Designing a minibinder against a cyanobacterial RecD2 OB fold

A phenylalanine on a beta strand, among threonine, histidine and tyrosine neighbors, was the most distinctive residue of the site we will look at. The target was an ATP-dependent RecD2 DNA helicase OB-fold domain-containing protein from Cyanophyceae, possibly just one domain of it. Every structure and outcome here was computed, and no affinity was measured.

The target sequence: MSTPQSVTTQQVNATPQYETIAGVVERLTFHSEESGYTVARLTRPRTTDLTTIVGSFANIQPGQTLQLTGFWRDHPQHGPQFQVVNYLSLD

The starting 90-residue minibinder: QELSPEEARRILEEFAREVEERVRRRRGMTIRASIRPRRLRSGRVVYVVRFRAEGRSFEAIVDDVEAAFDELAANHGDEAIDQIVAALRR

Predicted starting complex, target first:
């Protein structure tokens, strides 16, 4: 009996896994121009539901296209949210 | 297919009052909130909610009024409350 060729266990240790997503800002839930604190809804390719993003943005407005790096966070009441670590405007 | 301006303002007033109450109750700070519309270059209307205390202010832009109220009600609001309090205590 031989072990599958599924070769190496990927080492996912103590550090969070960051992902990159992109989309268009559909609506702002809350945005502070002073602090940058933002909760927004994003439209992404091949999704039907809006994605909630949370992070700090110097400038953000509906219609803006963003590339976001961050990680998913499960909210007890609102489901998954994307916590933004870095962003780039693709406009 | 969205809220009328009248409906949006009504919900946003309730949001503002809830923020004022929660800040008072849980942070010991008295603040006042006011709401004004802002028209974006696209023609879309958003709302500016201004929180004030002792000569300082903090403004937040709200486009999705129902979502803003839901976020406050669902304990995500504690993070927003912390942002407001931090800004107004400086």
């Amino acid at each position: 009996m031989s072990t599958p060729q599924s070769v190496t266990t990927q080492q996912v240790n103590a550090t969070p896994q960051y992902e990159t997503i992109a989309g268009v800002v559909e609506r702002l839930t809350f945005h502070s121009e002073e602090s940058g604190y933002t909760v927004a809804r994003l439209t992404r390719p091949r999704t039907t539901d809006l994605t909630t993003i949370v992070g700090s943005f110097a400038n953000i407005q509906p219609g803006q296209t963003l590339q976001l790096t961050g990680f998913w966070r499960d909210h007890p009441q609102h489901g998954p949210q994307f916590q933004v670590v870095n962003y780039l405007s693709l406009d | 297919q969205e809220l009328s301006p009248e409906e949006a303002r009504r919900i946003l007033e309730e949001f503002a009052r809830e923020v004022e109450e929660r800040v008072r109750r849980r942070r010991g700070m008295t603040i006042r909130a006011s709401i004004r519309p802002r028209r974006l270059r696209s023609g879309r209307v958003v709302y500016v909610v201004r929180f004030r205390a002792e000569g300082r202010s903090f403004e937040a832009i709200v486009d999705d009024v129902e979502a803003a109220f839901d976020e406050l009600a669902a304990n995500h609001g504690d993070e927003a409350i912390d942002q407001i309090v931090a800004a107004l205590r400086r």

That phenylalanine was target F30, and at the start the binder's F15, F58, A60 and I84 lay against it. The binder's third strand and the loop after it made backbone hydrogen bonds with target H31 and L28. In each round, a script made one mutation in the template, meaning the best design so far.

Round one was A80L. Computationally, the binder carrying it bound far more favorably than the starting design. The alanine, in the binder's third helix, had only grazed target F30 and Y37, whereas leucine rested against both rings. The larger nonpolar side chain probably filled an empty space, and this outweighed the loss of a salt bridge from binder E2 to target R27. A80L entered the template.

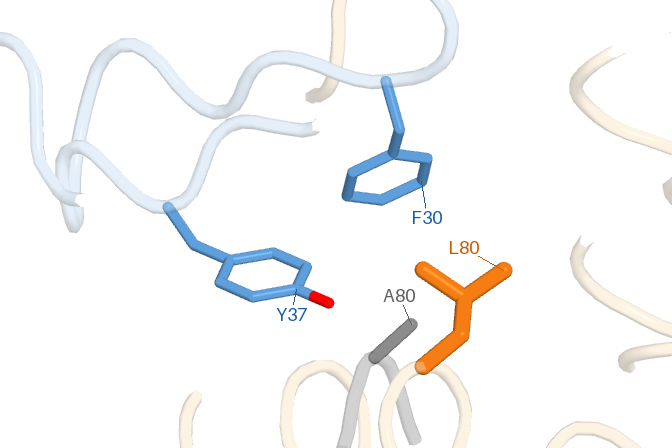
A80L beside target F30 and Y37, with the old side chain in gray, the new one in orange and target residues in blue. Each close-up shows one of several predicted models, with close polar atoms joined by dashes; the text goes by what most predictions agree on, which may be fewer bonds.

In round two, the D63Q variant showed greatly reduced predicted binding. The aspartate, in the loop after the binder's third strand, had formed a salt bridge with target R27. Glutamine stayed against R27 and L28 and kept the backbone pairing with L28, but it was neutral. It seems to have given up the salt bridge without offering enough in return, and the aspartate stayed.

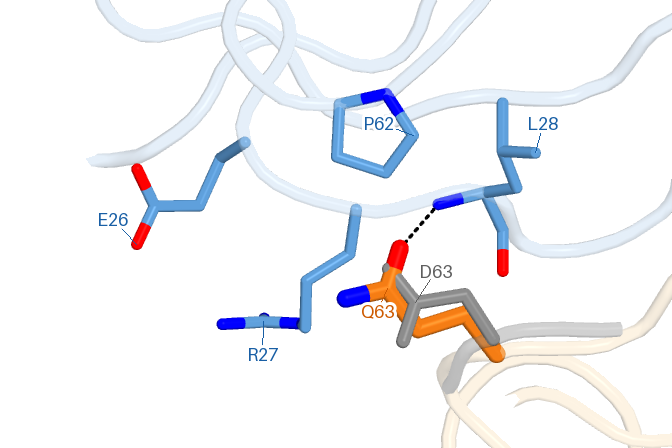
D63Q with target E26, R27, L28 and P62.

Round three tried E59L, which was predicted to impair binding severely. This glutamate on the binder's third strand sat near target E33, so we might have expected relief from removing a like charge. Yet the variant could not be placed reliably on the target. The contacts did not explain why, and the glutamate was kept.

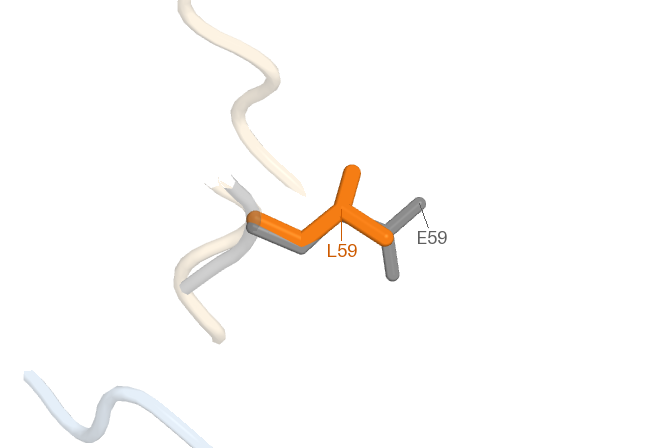
E59L, with no target residue close enough to be drawn.

In round four, the binder carrying E79K was computed to bind less favorably than the template. The glutamate, in the binder's third helix, had leaned on target Y37, while lysine only brushed target Y37 and Q83. The looser contact, the reversed charge or both may have been responsible. The template was unchanged.

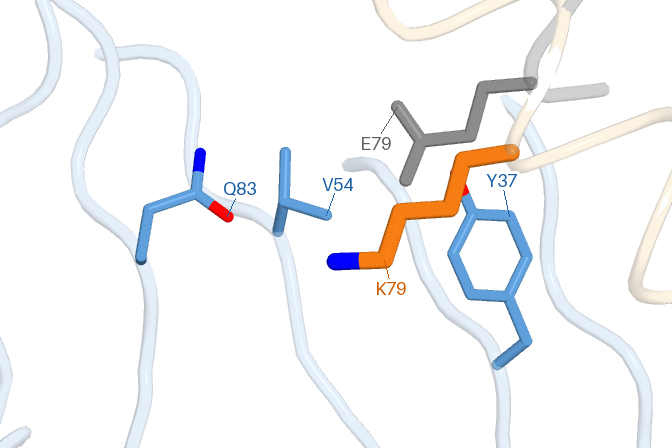
E79K with target Y37, V54 and Q83.

In round five, the D63Y variant showed improved predicted binding. Tyrosine gave up the salt bridge to target R27, lay against target L28 and T29, and moved its backbone pairing from L28 to T29. Binder D64 lost its contacts with R27 and L28, but binder E59 and A60 reached target S32, and binder V62 met target F30. So the salt bridge was dispensable, apparently when a better fit along the strand compensated for it. D63Y joined A80L in the template.

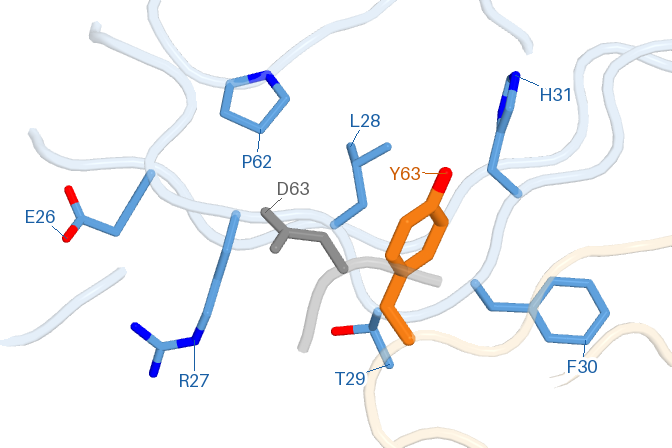
D63Y with the target strand from R27 to H31, and target E26 and P62.

Round six brought I61V, which was predicted to improve binding. On the binder's third strand, valine made the same backbone hydrogen bond to target H31 as isoleucine had. Both are beta-branched and suit a strand, and valine is one carbon smaller. It may have fitted more easily, although the contacts showed no difference. I61V was carried forward.

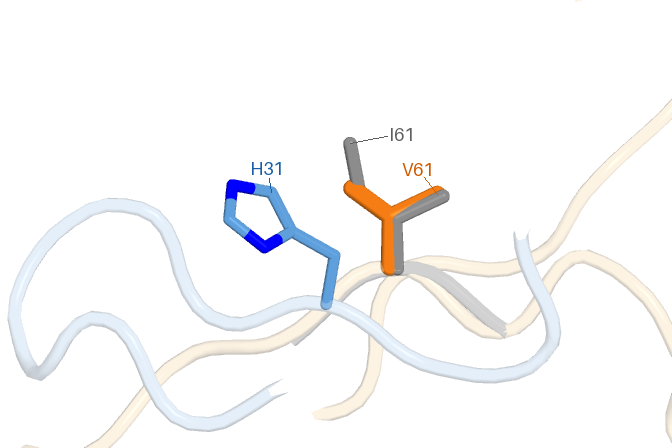
I61V beside target H31.

In round seven, the binder carrying A60I bound less favorably than the template in the calculations. The alanine, also on the third strand, had nestled against target F30 and S32. Isoleucine made only glancing contact with target H31 and S32, and the binder's F15 and V62 both came away from F30. The extra bulk probably pushed the surfaces apart, and new polar contacts with target E33 and S35 did not make up for it. Alanine stayed.

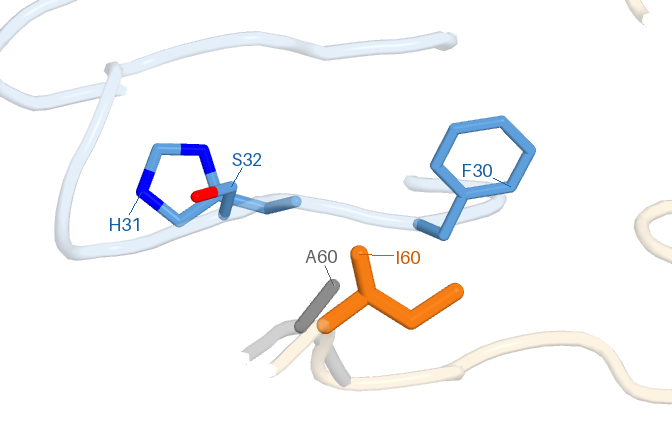
A60I with target F30, H31 and S32.

In round eight, the Y63W variant showed sharply reduced predicted binding. Tyrosine had fitted along target L28 and T29, but with tryptophan in this binder loop, no trustworthy complex emerged. Being aromatic was evidently not enough, and the larger double ring may have been the wrong shape. The template kept its tyrosine.

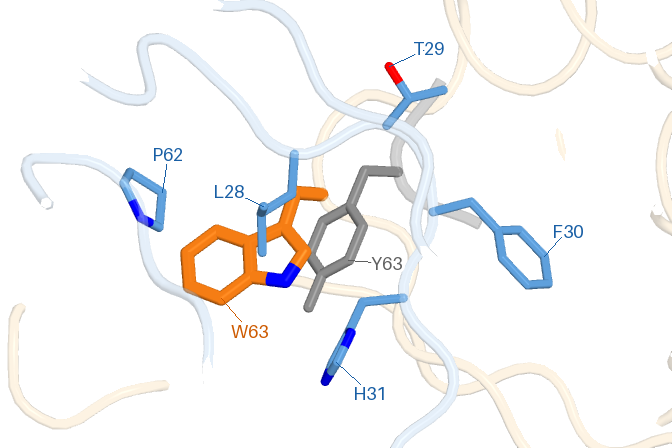
Y63W with target L28, T29, F30, H31 and P62.

Round nine tried D70H, which was predicted to impair binding. The aspartate, in the binder's second helix, had sat against target H78, and histidine hardly reached it. Nearby, binder A74 shifted from target H75 to H78. A small carboxylate, able to accept a hydrogen bond, may be a better partner for that histidine than another imidazole ring. The mutation was dropped.

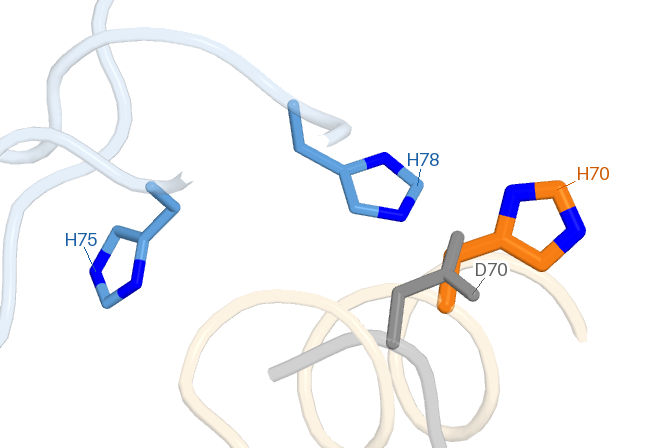
D70H with target H75 and H78.

In round ten, the binder carrying F58M was computed to bind far less favorably than the template. The phenylalanine, on the binder's third strand, had touched target F30 and S32, and methionine left the binder without a dependable position on the target. Methionine is nonpolar too, but flexible, so perhaps a rigid ring was needed to support the interface or the binder's own fold. Phenylalanine remained.

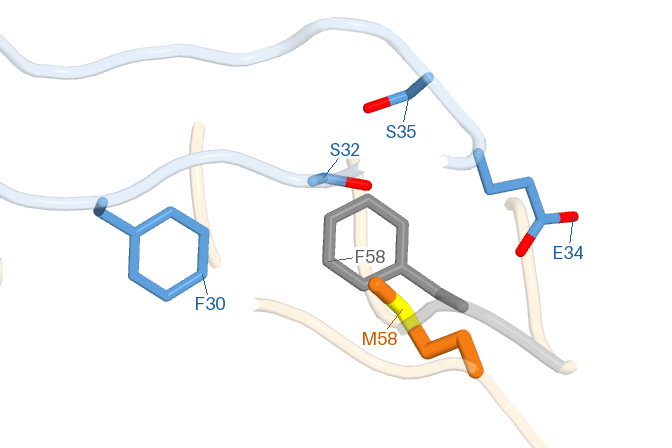
F58M with target F30, S32, E34 and S35.

In round eleven, the L80A variant showed greatly reduced predicted binding. Going back to alanine in the binder's third helix preserved contact with target Y37 but lost target F30, and a new backbone hydrogen bond from binder E59 to target E34 did not compensate. This agreed with round one and suggested that spanning both rings mattered. Leucine stayed.

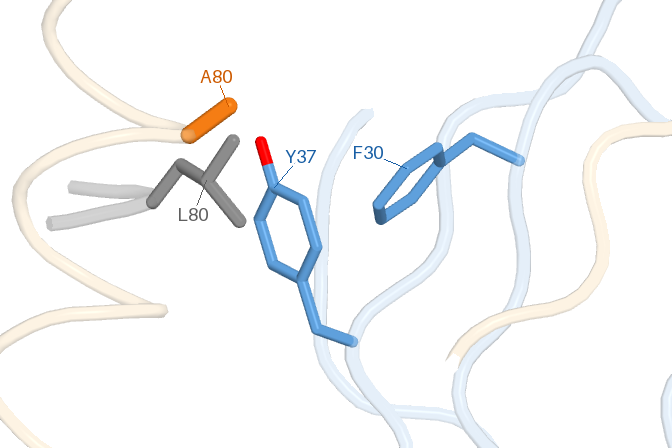
L80A beside target F30 and Y37.

Round twelve was F58Y, which made essentially no difference to predicted binding. On the binder's third strand, tyrosine kept the contact with target S32, left target F30 and hydrogen-bonded to target S35. Binder E59 and Q83 also picked up contacts in that target loop. Set beside the methionine result, this suggested that the ring mattered more than its particular contact with F30. With no gain, the template kept phenylalanine.

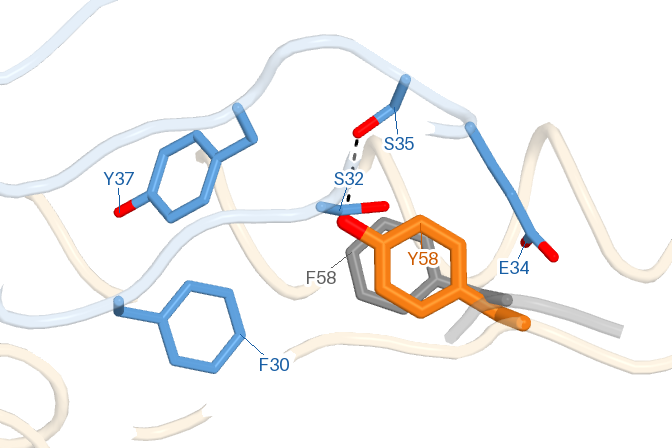
F58Y with target F30, S32, E34, S35 and Y37.

In round thirteen, the binder carrying Y63K was computed to bind far less favorably than the template. Tyrosine's fit against target L28 and T29 gave way to a complex too uncertain to interpret. Lysine lacks a flat surface, and its positive charge may have been unwelcome near target R27. Tyrosine was retained.

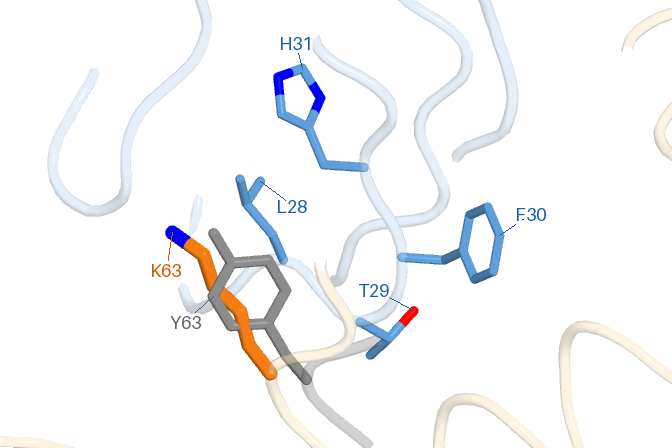
Y63K with target L28, T29, F30 and H31.

In round fourteen, the L80W variant showed severely reduced predicted binding. Leucine had reached from the binder's third helix to target F30 and Y37, whereas tryptophan yielded no convincing arrangement of the two proteins. The space probably had a size limit, with alanine underfilling it and tryptophan overfilling it. The template kept leucine.

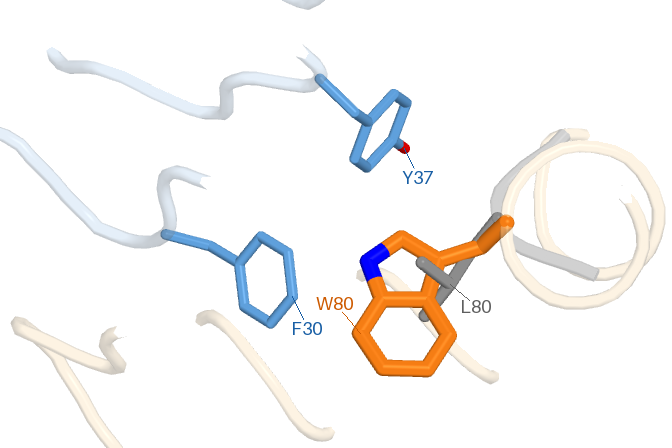
L80W beside target F30 and Y37.

Round fifteen brought E71I, which was predicted to improve binding. The glutamate, in the binder's second helix, had been lying against target V39, while isoleucine settled against target T29 and F30. Binder A74 took over the V39 contact, binder D70 gained a hydrogen bond to target H78, and binder D64 lost a backbone bond to T29. Replacing a charge with a compact hydrocarbon probably suited this largely nonpolar patch. E71I entered the template.

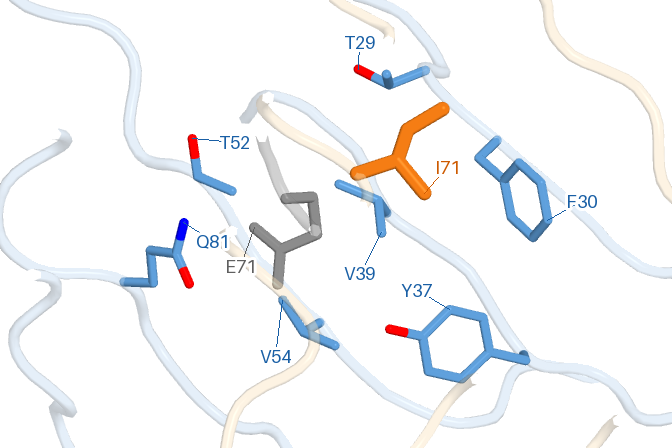
E71I with target T29, F30, Y37, V39 and nearby residues.

In round sixteen, the binder carrying I71Y was computed to bind less favorably than the template. Tyrosine left target T29 and F30, reached toward target V39, V54 and Q81, and hydrogen-bonded to target Y37. The rest of the binder's second helix rearranged its contacts, and its D70 lost the hydrogen bond to target H78. The longer side chain apparently traded away more useful contacts than it gained, so isoleucine stayed.

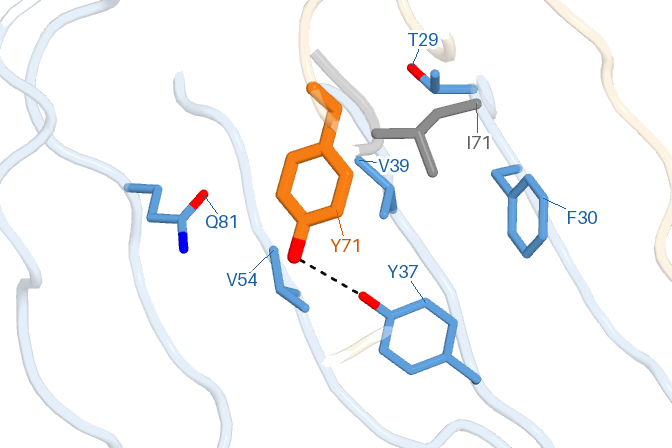
I71Y with target T29, F30, Y37, V39, V54 and Q81.

The best design overall carried I61V+D63Y+E71I+A80L. It was predicted to bind far better than the starting design, with a confidently modelled interface.

Its sequence: QELSPEEARRILEEFAREVEERVRRRRGMTIRASIRPRRLRSGRVVYVVRFRAEGRSFEAVVYDVEAAFDILAANHGDELIDQIVAALRR

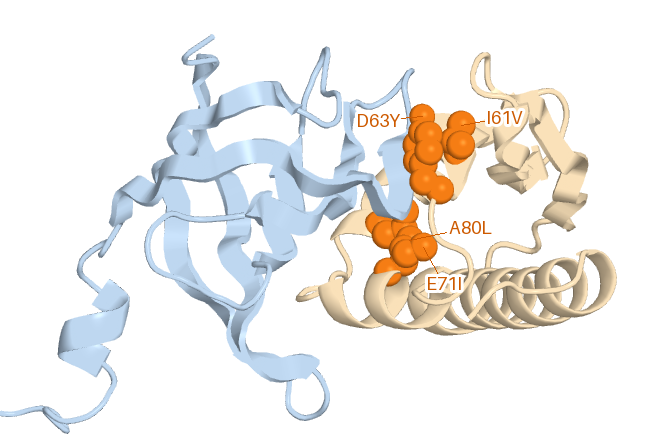
The whole final complex, with the target in pale blue, the binder in pale orange and the side chains that differ from the start as orange spheres.

So what did this target want from a binder? Above all, the predictions favored a close nonpolar fit around target F30. That meant leucine at binder position 80, spanning target F30 and Y37, and isoleucine at 71, against target T29 and F30, with the binder's F15, A60 and V62 completing the surroundings. They also favored backbone pairing along the target strand, with valine at binder position 61 opposite H31 and tyrosine at 63 opposite T29. Binder position 60 did better small, and 58 did best with a phenylalanine or tyrosine ring.

Around the edges, the predictions favored keeping the binder's acidic residues: E59, whose backbone bonded to target S32, D70, which hydrogen-bonded to target H78, and E79, which formed a salt bridge with target R73 in the final model. They disfavored excess bulk, as in tryptophan at binder positions 63 or 80, tyrosine at 71 and isoleucine at 60. They also disfavored alanine at 80, and flexible side chains such as methionine at 58 and glutamine or lysine at 63.